# Reading a Nanobody Interface, Change by Change

The target is a Gfo/Idh/MocA family oxidoreductase from an unclassified member of the Caldilineaceae, possibly only one domain of it. The binder is a nanobody, numbered sequentially along the chain shown.

Target sequence: MTLRAGIVGCGGISRAHATAYANLEGVTLSALCDINPKALNTRADEHDVSARYTDYEKMFRQEELDVISVCTHAPLHGPVAIAAARHGVNVLSEKPLSVDLQTADKMLAA

Starting nanobody: QVQLQESGGGLVQAGGSLRLSCAASGSTGPIIKMGWYRQAPGKEREFVAAISSRGSTNYADSVKGRFTISRDNAKNTVYLQMNSLKPEDTAVYYCAVFVLAGLIMQYWGQGTQVTVSS

Computed backbone of the complex, before any changes:
């Protein structure tokens, strides 16, 4: 059973999300989206992602994603999340959170 | 912490049917995907079936056409209808789920034994 993950927004923060997905067993980074083809292709080449989109609505229609990260600038967070919900795609938290929930030191530091 | 309660295993003759259930409790976020694995003695655990939160299904080739996965989102429960059972289907069947709770978390059930006699 594999989760199919996507990223909308291929700027600097998306590298952390892409790396986190690559390190999770049972998760595949399946698609990337950015309106800027250069940013899109740079991030996609780093992770060998062939499914590349400049339109997140088209990505949601075509890719059967289970979850997405929204790594765009803040005004797009709402519109992207609404579009994801319309397509039955779960939205991960905006912050690149640690995937290690057993780390008590992180909880105490907060 | 998510807990998985599996039920419906047992002994059945070849050609028979069983229905497995797995109820998830204690989730602090949406259950993204639910599924079943199985492990026969001396073999590696293998994928059987999965169902997404939107109802999209996926099956191992060995069970296509015989097994049907479904889920009840209101009860956070996944089902596996197993028809036309064969002795090769004998295994411990494990429920597995992915949960979105700030992070992506995977949880496993304890397993339920299915034995198909010839």
């Amino acid at each position: 059973m594999t989760l199919r993950a996507g990223i909308v927004g291929c700027g600097g923060i998306s590298r952390a999300h892409a790396t986190a997905y690559a390190n999770l067993e049972g998760v595949t980074l399946s698609a990337l989206c950015d309106i800027n083809p250069k940013a899109l292709n740079t991030r996609a080449d780093e992770h060998d992602v062939s499914a590349r989109y400049t339109d997140y609505e088209k990505m949601f229609r075509q890719e059967e994603l289970d979850v997405i990260s929204v790594c765009t600038h803040a005004p797009l967070h709402g519109p992207v999340a609404i579009a994801a919900a319309r397509h039955g795609v779960n939205v991960l938290s905006e912050k690149p959170l640690s995937v290690d929930l057993q780390t008590a030191d992180k909880m105490l530091a907060a | 912490q998510v807990q998985l309660q599996e039920s419906g295993g047992g002994l059945v003759q070849a050609g028979g049917s069983l229905r497995l259930s797995c109820a998830a409790s204690g989730s602090t976020g949406p259950i993204i995907k639910m599924g079943w694995y199985r492990q026969a003695p001396g073999k590696e655990r293998e994928f059987v079936a999965a169902i997404s939160s939107r109802g999209s299904t996926n099956y191992a080739d060995s069970v296509k056409g015989r097994f049907t996965i479904s889920r009840d989102n209101a009860k956070n429960t996944v089902y596996l209808q197993m028809n036309s059972l064969k002795p090769e289907d004998t295994a411990v069947y494990y429920c597995a789920v992915f949960v979105l709770a700030g992070l992506i978390m995977q949880y496993w059930g304890q397993g339920t034994q299915v034995t198909v006699s010839s």

Both the structures and the verdicts on binding here are computed, not measured in a laboratory.

In the starting model, the nanobody's Phe98, in CDR3, packs on the target's Met1, Leu3 and Gly26. Lys33, in CDR1, forms a salt bridge with the target's Asp66, and its neighbor Ile32 packs on Leu3, Asp66 and Asn90. Ser56, in CDR2, hydrogen-bonds to Glu64, while Leu100 in CDR3 reaches Leu92. The site thus mixes greasy patches with acidic residues. Each round changes the template, meaning the best design so far.

## Round 1: Positions 54, 56 and 98

What follows from arginine 54 to histidine, serine 56 to tyrosine and phenylalanine 98 to glycine? In CDR2, Arg54 only grazes the target, while Ser56 hydrogen-bonds to Glu64. Phe98 covers Met1, Leu3 and Gly26.

Prediction: the trio is strongly disfavored by the calculation, and the starting design remains the template. The model finds no reliable placement for the variant, so there are no new contacts to read. Glycine has no side chain to replace Phe98's hydrophobic cover, a likely factor, though three changes came together.

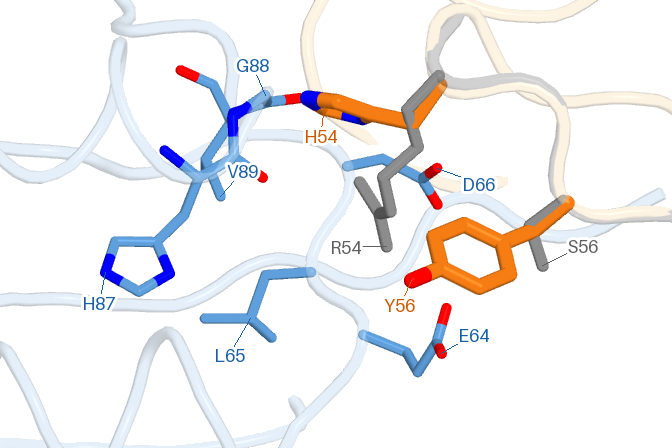
Arginine 54 to histidine and serine 56 to tyrosine near the target's Glu64, Leu65, Asp66, His87, Gly88 and Val89 (old side chains gray, new ones orange, target residues blue). Each close-up shows one of several predicted models, with close polar atoms joined by dashes; some don't hold up in repeat predictions, and the text doesn't count them.

## Round 2: Positions 53 and 54

Can CDR2 use serine 53 to asparagine with arginine 54 to phenylalanine? Both original residues make only marginal contact, Ser53 near the target's Gly88 and Asn90, Arg54 near Glu64, Leu65, His87 and Gly88.

Prediction: the pair comes out ahead, and becomes the new template. Asn53 hydrogen-bonds to Asn90, and Phe54 packs on Gly88 and Val89. The binder also shifts: Phe98 gains Val27, while Ile32 loses Asp66 and Ser56 loses its bond to Glu64. An aromatic ring probably suits the Gly88–Val89 surface better than a charged chain.

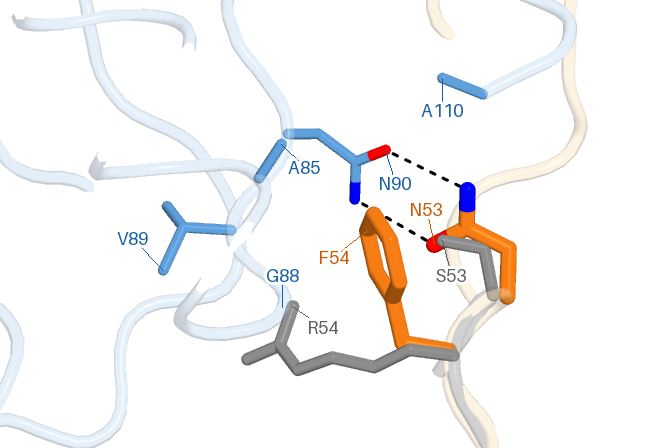
Arginine 54 to phenylalanine and serine 53 to asparagine near the target's Ala85, Gly88, Val89, Asn90 and Ala110.

## Round 3: Positions 35, 53 and 98

How does the template take glycine 35 to serine, asparagine 53 to histidine and phenylalanine 98 to asparagine? Gly35, in CDR1, lies close to Met1 with little real contact. Asn53 bonds to Asn90, and Phe98 packs on Met1, Leu3, Gly26 and Val27.

Prediction: this set is expected to impair binding severely, so the template stands. No trustworthy bound arrangement emerges. Polar Asn98 is a plausible problem among hydrophobic neighbors, but the blame cannot be divided.

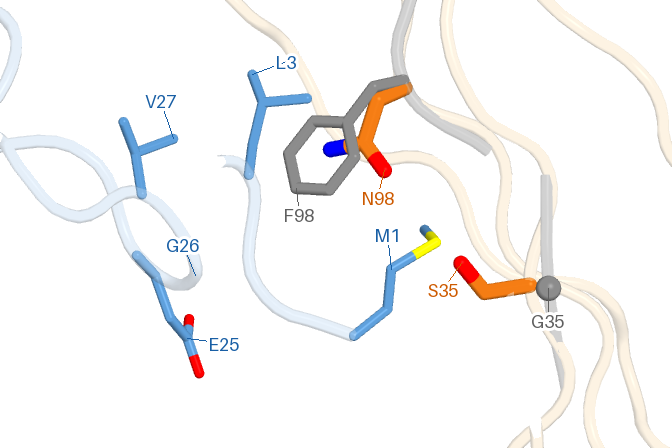
Phenylalanine 98 to asparagine and glycine 35 to serine near the target's Met1, Leu3, Glu25, Gly26 and Val27.

## Round 4: Positions 32 and 98

Would gentler swaps do: isoleucine 32 to methionine and phenylalanine 98 to tyrosine? Ile32 packs on Leu3 and Asn90; Phe98 has the four contacts just described.

Prediction: the variant comes out behind, and the template is kept. Met32 keeps its contacts and adds Val67. Tyr98 gains a hydrogen bond to the backbone of Met1 but no longer packs on Gly26 or Val27. The extra polar group may not repay that lost packing.

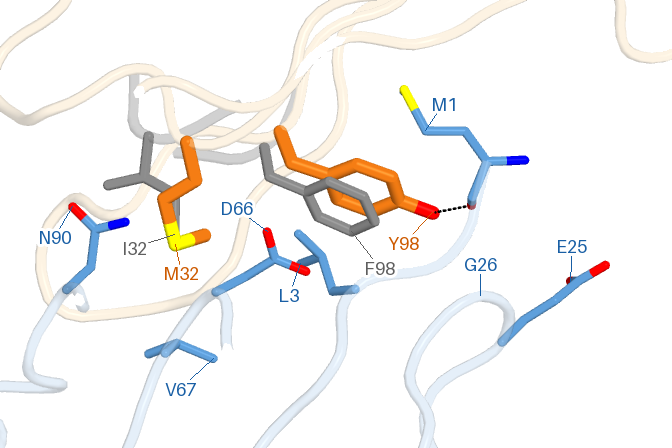
Phenylalanine 98 to tyrosine and isoleucine 32 to methionine near the target's Met1, Leu3, Glu25, Gly26, Asp66, Val67 and Asn90.

## Round 5: Positions 30 and 32

What about proline 30 to phenylalanine and isoleucine 32 to leucine, both in CDR1? Pro30 has no lasting contact with the target, while Ile32 packs on Leu3 and Asn90.

Prediction: the pair is predicted to diminish binding by a wide margin, leaving the template unchanged. The binding pose is too uncertain to interpret, and the template's contacts don't explain why such a hydrophobic pair should fall so far.

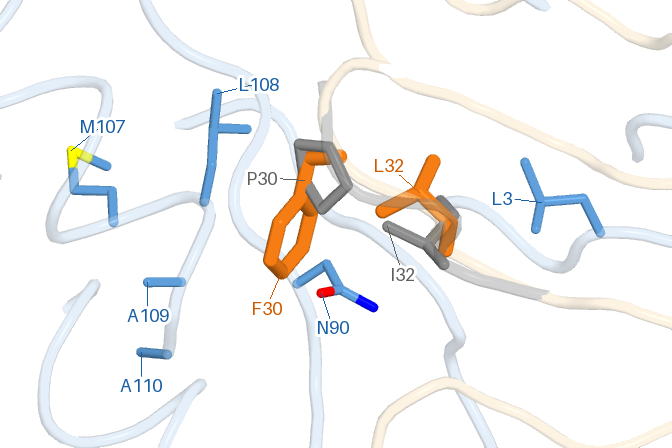
Isoleucine 32 to leucine and proline 30 to phenylalanine near the target's Leu3, Asn90, Met107, Leu108, Ala109 and Ala110.

## Round 6: Positions 30, 54 and 104

Can the design absorb proline 30 to isoleucine, phenylalanine 54 to serine and isoleucine 104 to valine? Pro30 is idle, Phe54 packs on Gly88 and Val89, and Ile104, in CDR3, packs on Leu3, Tyr21 and Leu24.

Prediction: the calculation strongly disfavors it, and the template carries on. The modelled complex is unreliable. Serine is too small and polar to replace Phe54's packing, which may contribute, but no change was tested alone.

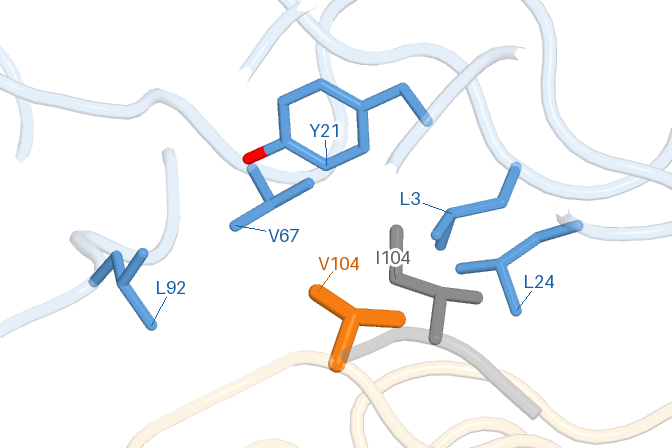
Isoleucine 104 to valine near the target's Leu3, Tyr21, Leu24, Val67 and Leu92.

## Round 7: Positions 30, 33 and 98

What do proline 30 to valine, lysine 33 to asparagine and phenylalanine 98 to methionine do together? Besides its salt bridge with Asp66, Lys33 packs on Met1 and Leu3 and hydrogen-bonds to the backbone of Thr2. Phe98 packs on Met1, Leu3, Gly26 and Val27; Pro30 touches nothing steadily.

Prediction: binding is expected to be much poorer, so nothing is carried forward. The model offers no dependable interface. Asparagine carries no charge and cannot restore the salt bridge, one likely cost among three simultaneous changes.

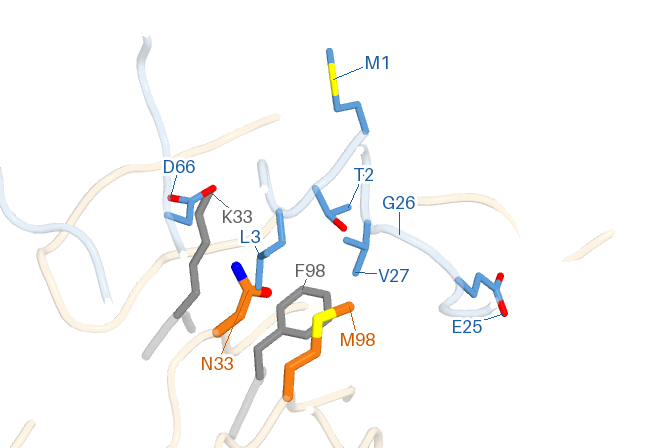
Phenylalanine 98 to methionine and lysine 33 to asparagine near the target's Met1, Thr2, Leu3, Glu25, Gly26, Val27 and Asp66.

## Round 8: Positions 32 and 100

Is there room for isoleucine 32 to histidine alongside leucine 100 to tryptophan? Ile32 rests on Leu3 and Asn90, and Leu100 packs on Leu92.

Prediction: the double change comes out far behind, and the template holds. Its pose cannot be trusted. Tryptophan's bulk and histidine's polarity are both possible causes, and nothing separates them.

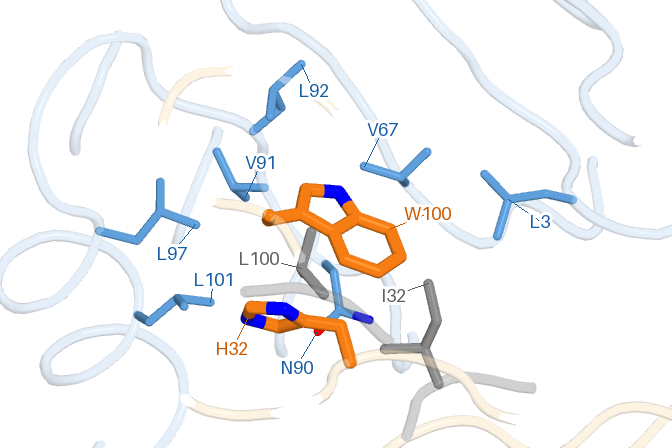
Leucine 100 to tryptophan and isoleucine 32 to histidine near the target's Leu3, Val67, Asn90, Val91, Leu92, Leu97 and Leu101.

## Round 9: Positions 56 and 103

What do serine 56 to arginine and leucine 103 to phenylalanine offer? Ser56 has had no steady contact since the shift in round 2, and Leu103, in CDR3, just brushes Leu92.

Prediction: the pair is favored by the calculation and becomes the new template. Arg56 hydrogen-bonds to the backbones of Leu65 and His87. Phe103 packs on Ala20, Tyr21, Leu24 and Leu92. Larger side chains probably help here by reaching surfaces the old ones left uncovered.

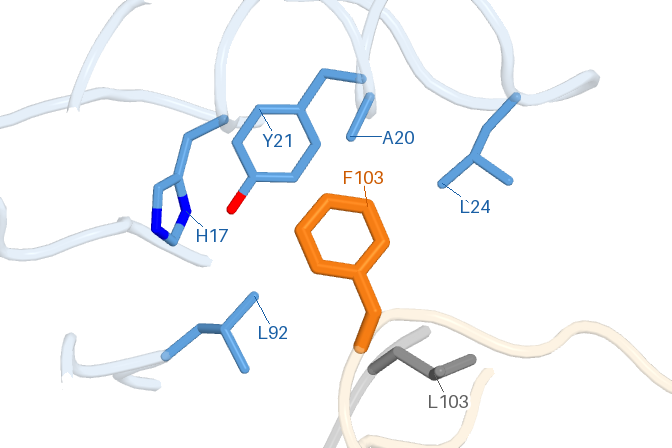
Leucine 103 to phenylalanine near the target's His17, Ala20, Tyr21, Leu24 and Leu92.

## Round 10: Positions 28, 30 and 54

Does the updated template accept threonine 28 to isoleucine, proline 30 to isoleucine and phenylalanine 54 to serine? The two CDR1 residues lack steady contacts. Phe54 now packs on Gly88, Val89 and Asn90.

Prediction: the trio is predicted to impair binding heavily, and is dropped. Ile28 still touches nothing, Ile30 only skims Asn90, and Ser54 keeps Gly88 alone. The pose moves, costing Phe103 its packing on Ala20 and Leu24. Losing the aromatic ring at 54 is a plausible contributor.

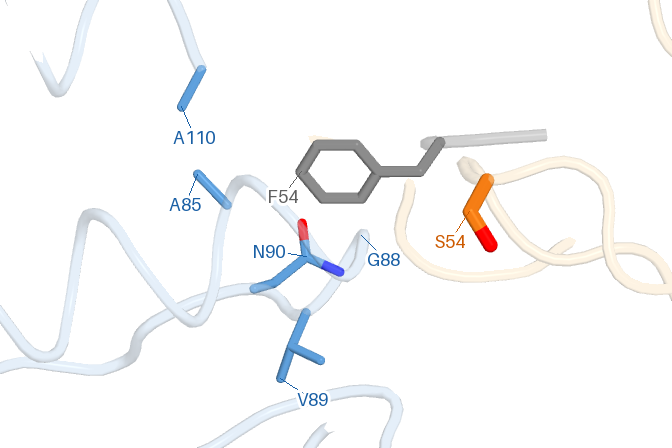
Phenylalanine 54 to serine near the target's Ala85, Gly88, Val89, Asn90 and Ala110.

## Round 11: Positions 32, 53 and 54

Can polar chemistry take over through isoleucine 32 to asparagine, asparagine 53 to threonine and phenylalanine 54 to glutamine? Ile32 packs on Leu3 and Asn90, Asn53 bonds to Asn90, and Phe54 covers Gly88, Val89 and Asn90.

Prediction: the set comes out behind, so the template stays. Asn32 hydrogen-bonds to Asn90 and the backbone of Asp66, Thr53 to the backbone of Gly88, and Arg56 gains a salt bridge with Glu64. Yet Gln54 packs only on Gly88, and in the shifted pose Lys33 stops packing on Leu3 and Asp66. New polar bonds apparently don't offset the lost packing.

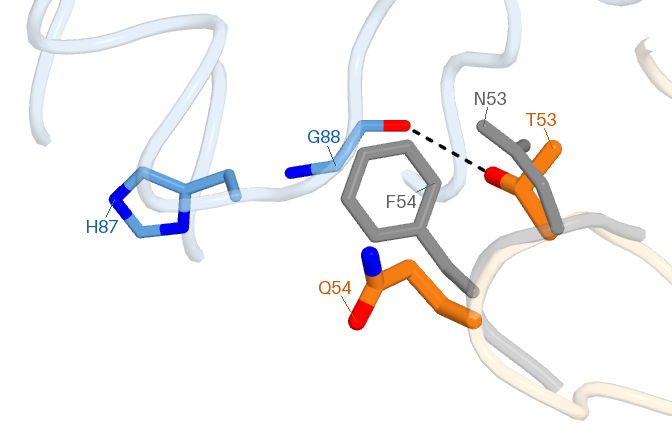
Phenylalanine 54 to glutamine and asparagine 53 to threonine near the target's His87 and Gly88.

## Round 12: Positions 33 and 103

What if lysine 33 to tryptophan is joined by phenylalanine 103 to methionine? Lys33 holds Asp66 and the Met1–Leu3 strand end; Phe103 packs on Ala20, Tyr21, Leu24 and Leu92.

Prediction: binding is predicted to diminish, and the template is retained. Trp33 packs only on Leu3, and Met103 makes just fleeting contacts. Gln106 gains a hydrogen bond to the backbone of Glu25, but Tyr37 and Ala50 lose Met1 as the pose shifts. Uncharged tryptophan cannot replace lysine's salt bridge, a likely part of the cost.

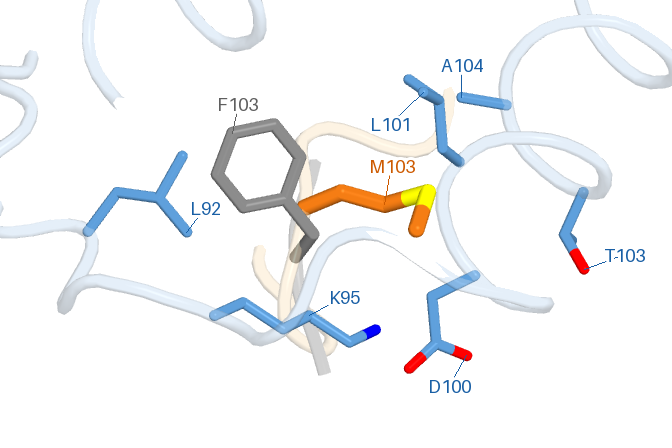
Phenylalanine 103 to methionine near the target's Leu92, Lys95, Asp100, Leu101, Thr103 and Ala104.

## Round 13: Positions 103 and 104

How do phenylalanine 103 to valine and isoleucine 104 to glutamine fare in CDR3? Phe103 has its four packing partners, and Ile104 packs on Leu3, Tyr21 and Leu24.

Prediction: the calculation disfavors the pair, and the template is unchanged. Val103 scarcely meets Leu24 and Leu97, and Gln104 finds no steady partner. Phe98 gains Thr2 and Met105 gains Leu3 and Leu24, apparently too little to repay the lost hydrophobic cover.

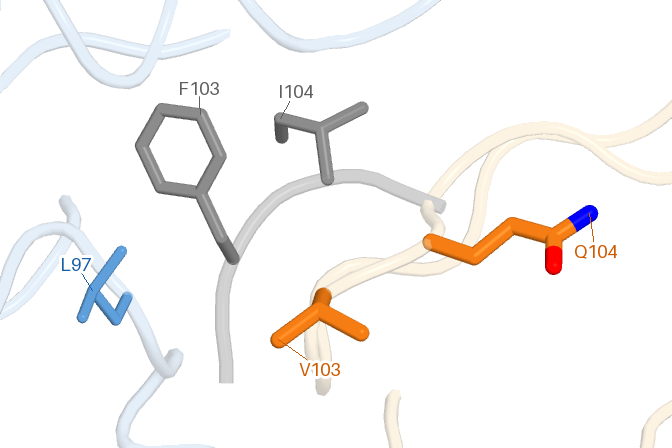
Phenylalanine 103 to valine and isoleucine 104 to glutamine near the target's Leu97.

## Round 14: Positions 32 and 98

What remains after isoleucine 32 to threonine and phenylalanine 98 to glycine? Ile32 packs on Leu3 and Asn90, Phe98 on Met1, Leu3, Gly26 and Val27.

Prediction: a large loss of binding is expected, and the template survives intact. No convincing complex forms in the model. Both changes shrink hydrophobic side chains, which probably weakens the cover over Leu3, though their shares are unknown.

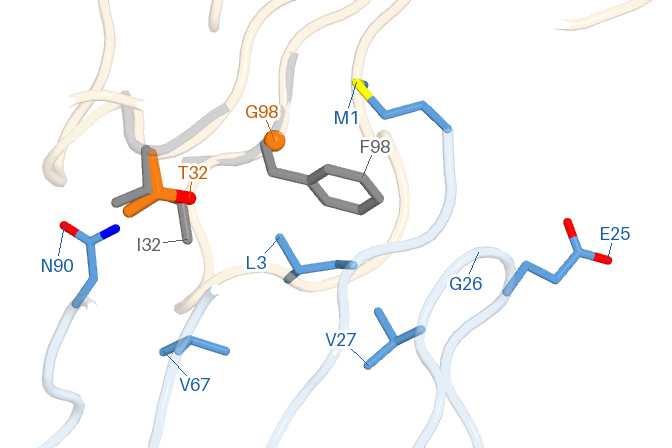
Phenylalanine 98 to glycine and isoleucine 32 to threonine near the target's Met1, Leu3, Glu25, Gly26, Val27, Val67 and Asn90.

## Round 15: Positions 98 and 103

Will other hydrophobic residues serve: phenylalanine 98 to leucine and phenylalanine 103 to tryptophan? The two rings cover the Met1–Val27 patch and the Ala20–Leu92 patch respectively.

Prediction: the variant comes out far behind, and the template is kept. Leu98 keeps Met1 and Leu3 but loses Gly26 and Val27. Trp103 gains His17 and loses Leu24. The smaller residue at 98 may leave a gap, but these modest contact changes don't fully explain so large a drop.

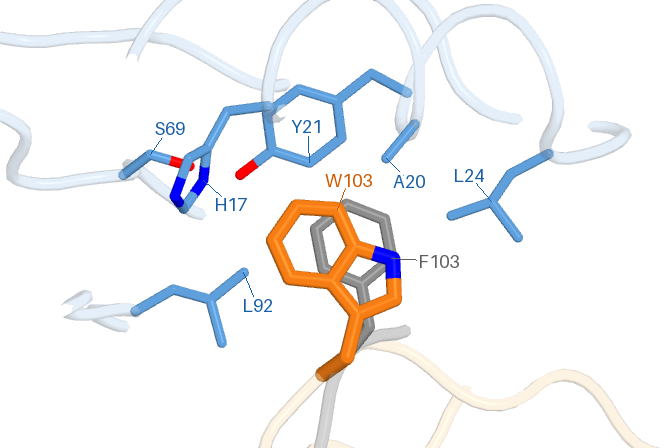
Phenylalanine 103 to tryptophan near the target's His17, Ala20, Tyr21, Leu24, Ser69 and Leu92.

## Round 16: Positions 54 and 102

What becomes of phenylalanine 54 to leucine with glycine 102 to arginine? Phe54 packs on Gly88, Val89 and Asn90, while Gly102, in CDR3, has slight contact with Leu92.

Prediction: the pair is predicted to impair binding, and the template remains. Leu54 packs on Gly88 only, and Arg102 achieves no more than the glycine did. Leucine is hydrophobic but lacks the ring's broad face, a likely reason for the narrower contact.

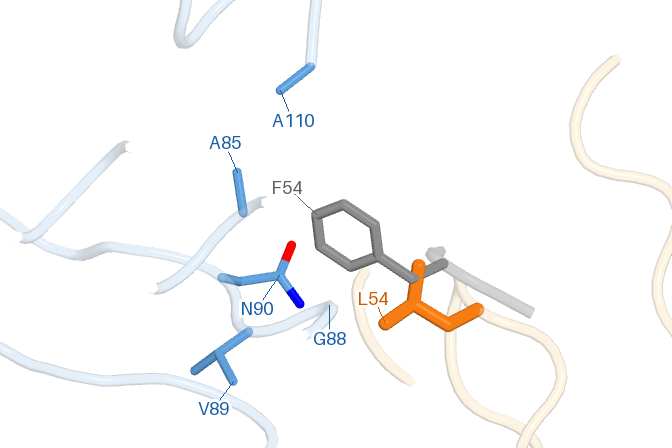
Phenylalanine 54 to leucine near the target's Ala85, Gly88, Val89, Asn90 and Ala110.

## Round 17: Positions 31, 104 and 106

What do isoleucine 31 to valine, isoleucine 104 to valine and glutamine 106 to arginine add up to? Ile31, in CDR1, has no steady contact. Ile104 packs on Leu3, Tyr21 and Leu24, and Gln106, in CDR3, has only a faint contact with Glu25.

Prediction: the trio is predicted to boost binding, and it joins the template. Val31 still touches nothing steadily, and Val104 keeps only Leu3. Arg106, however, packs on Glu25 and forms a salt bridge with it. Opposite charges meeting there are the likeliest source of the gain, though the three changes weren't separated.

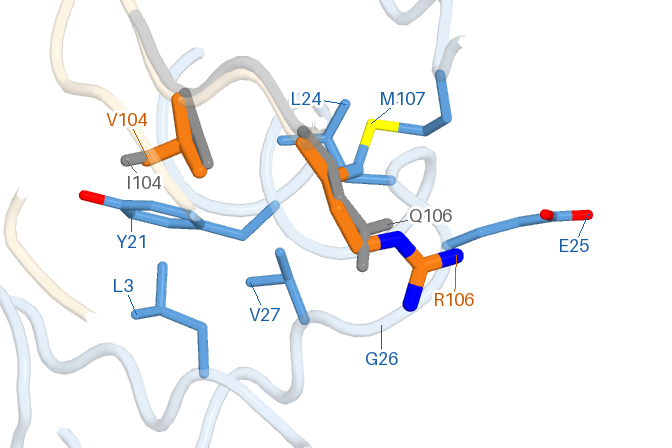
Isoleucine 104 to valine and glutamine 106 to arginine near the target's Leu3, Tyr21, Leu24, Glu25, Gly26, Val27 and Met107.

## What this target wants from a binder

The template after round 17 is the best design overall, and is predicted to bind far better than the start. Confidence in its modelled interface is moderate.

Final nanobody: QVQLQESGGGLVQAGGSLRLSCAASGSTGPVIKMGWYRQAPGKEREFVAAISNFGRTNYADSVKGRFTISRDNAKNTVYLQMNSLKPEDTAVYYCAVFVLAGFVMRYWGQGTQVTVSS

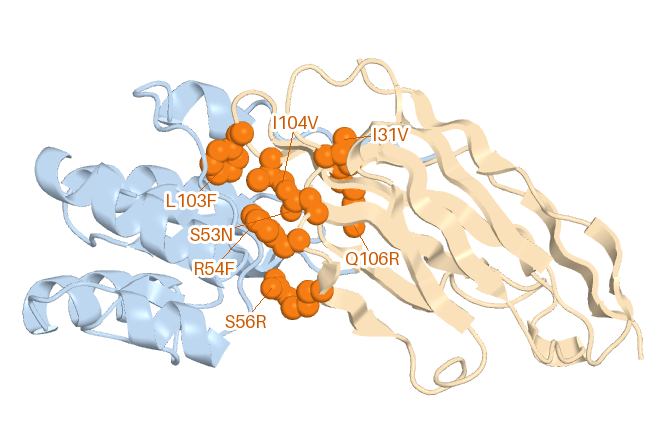
The whole final complex, with the target pale blue, the binder pale orange and the side chains that differ from the start shown as orange spheres.

The predictions favor aromatic residues at three binder positions. Phe98 covers Met1, Leu3, Gly26 and Val27; Phe54 covers Gly88, Val89 and Asn90; Phe103 covers Ala20, Tyr21, Leu24, Leu92 and Leu101. Every replacement tried at these phenylalanines fell behind, though always alongside other changes. Tyrosine at 98 and tryptophan at 103 fell behind too, so an aromatic ring alone may not be enough.

Positive charge suits the acidic spots. Lys33 pairs with Asp66, Arg106 with Glu25, and in the final model Arg56 also reaches Asp66. Both uncharged substitutes for Lys33 appeared in losing sets. Asn53, bonded to Asn90, is the favored polar contact.

Ile32 is best left alone on present evidence, since all five substitutes sat in losing combinations. Position 104 looks more tolerant: valine appears in one losing set and one winning set, while glutamine lost its contacts. Changes at Pro30 never helped, but their partners may be to blame.

The predictions therefore advise against trimming the aromatic anchors, giving up charges that face acids, or trading broad packing for a few polar bonds. Testing the changes singly would show which of these lessons hold.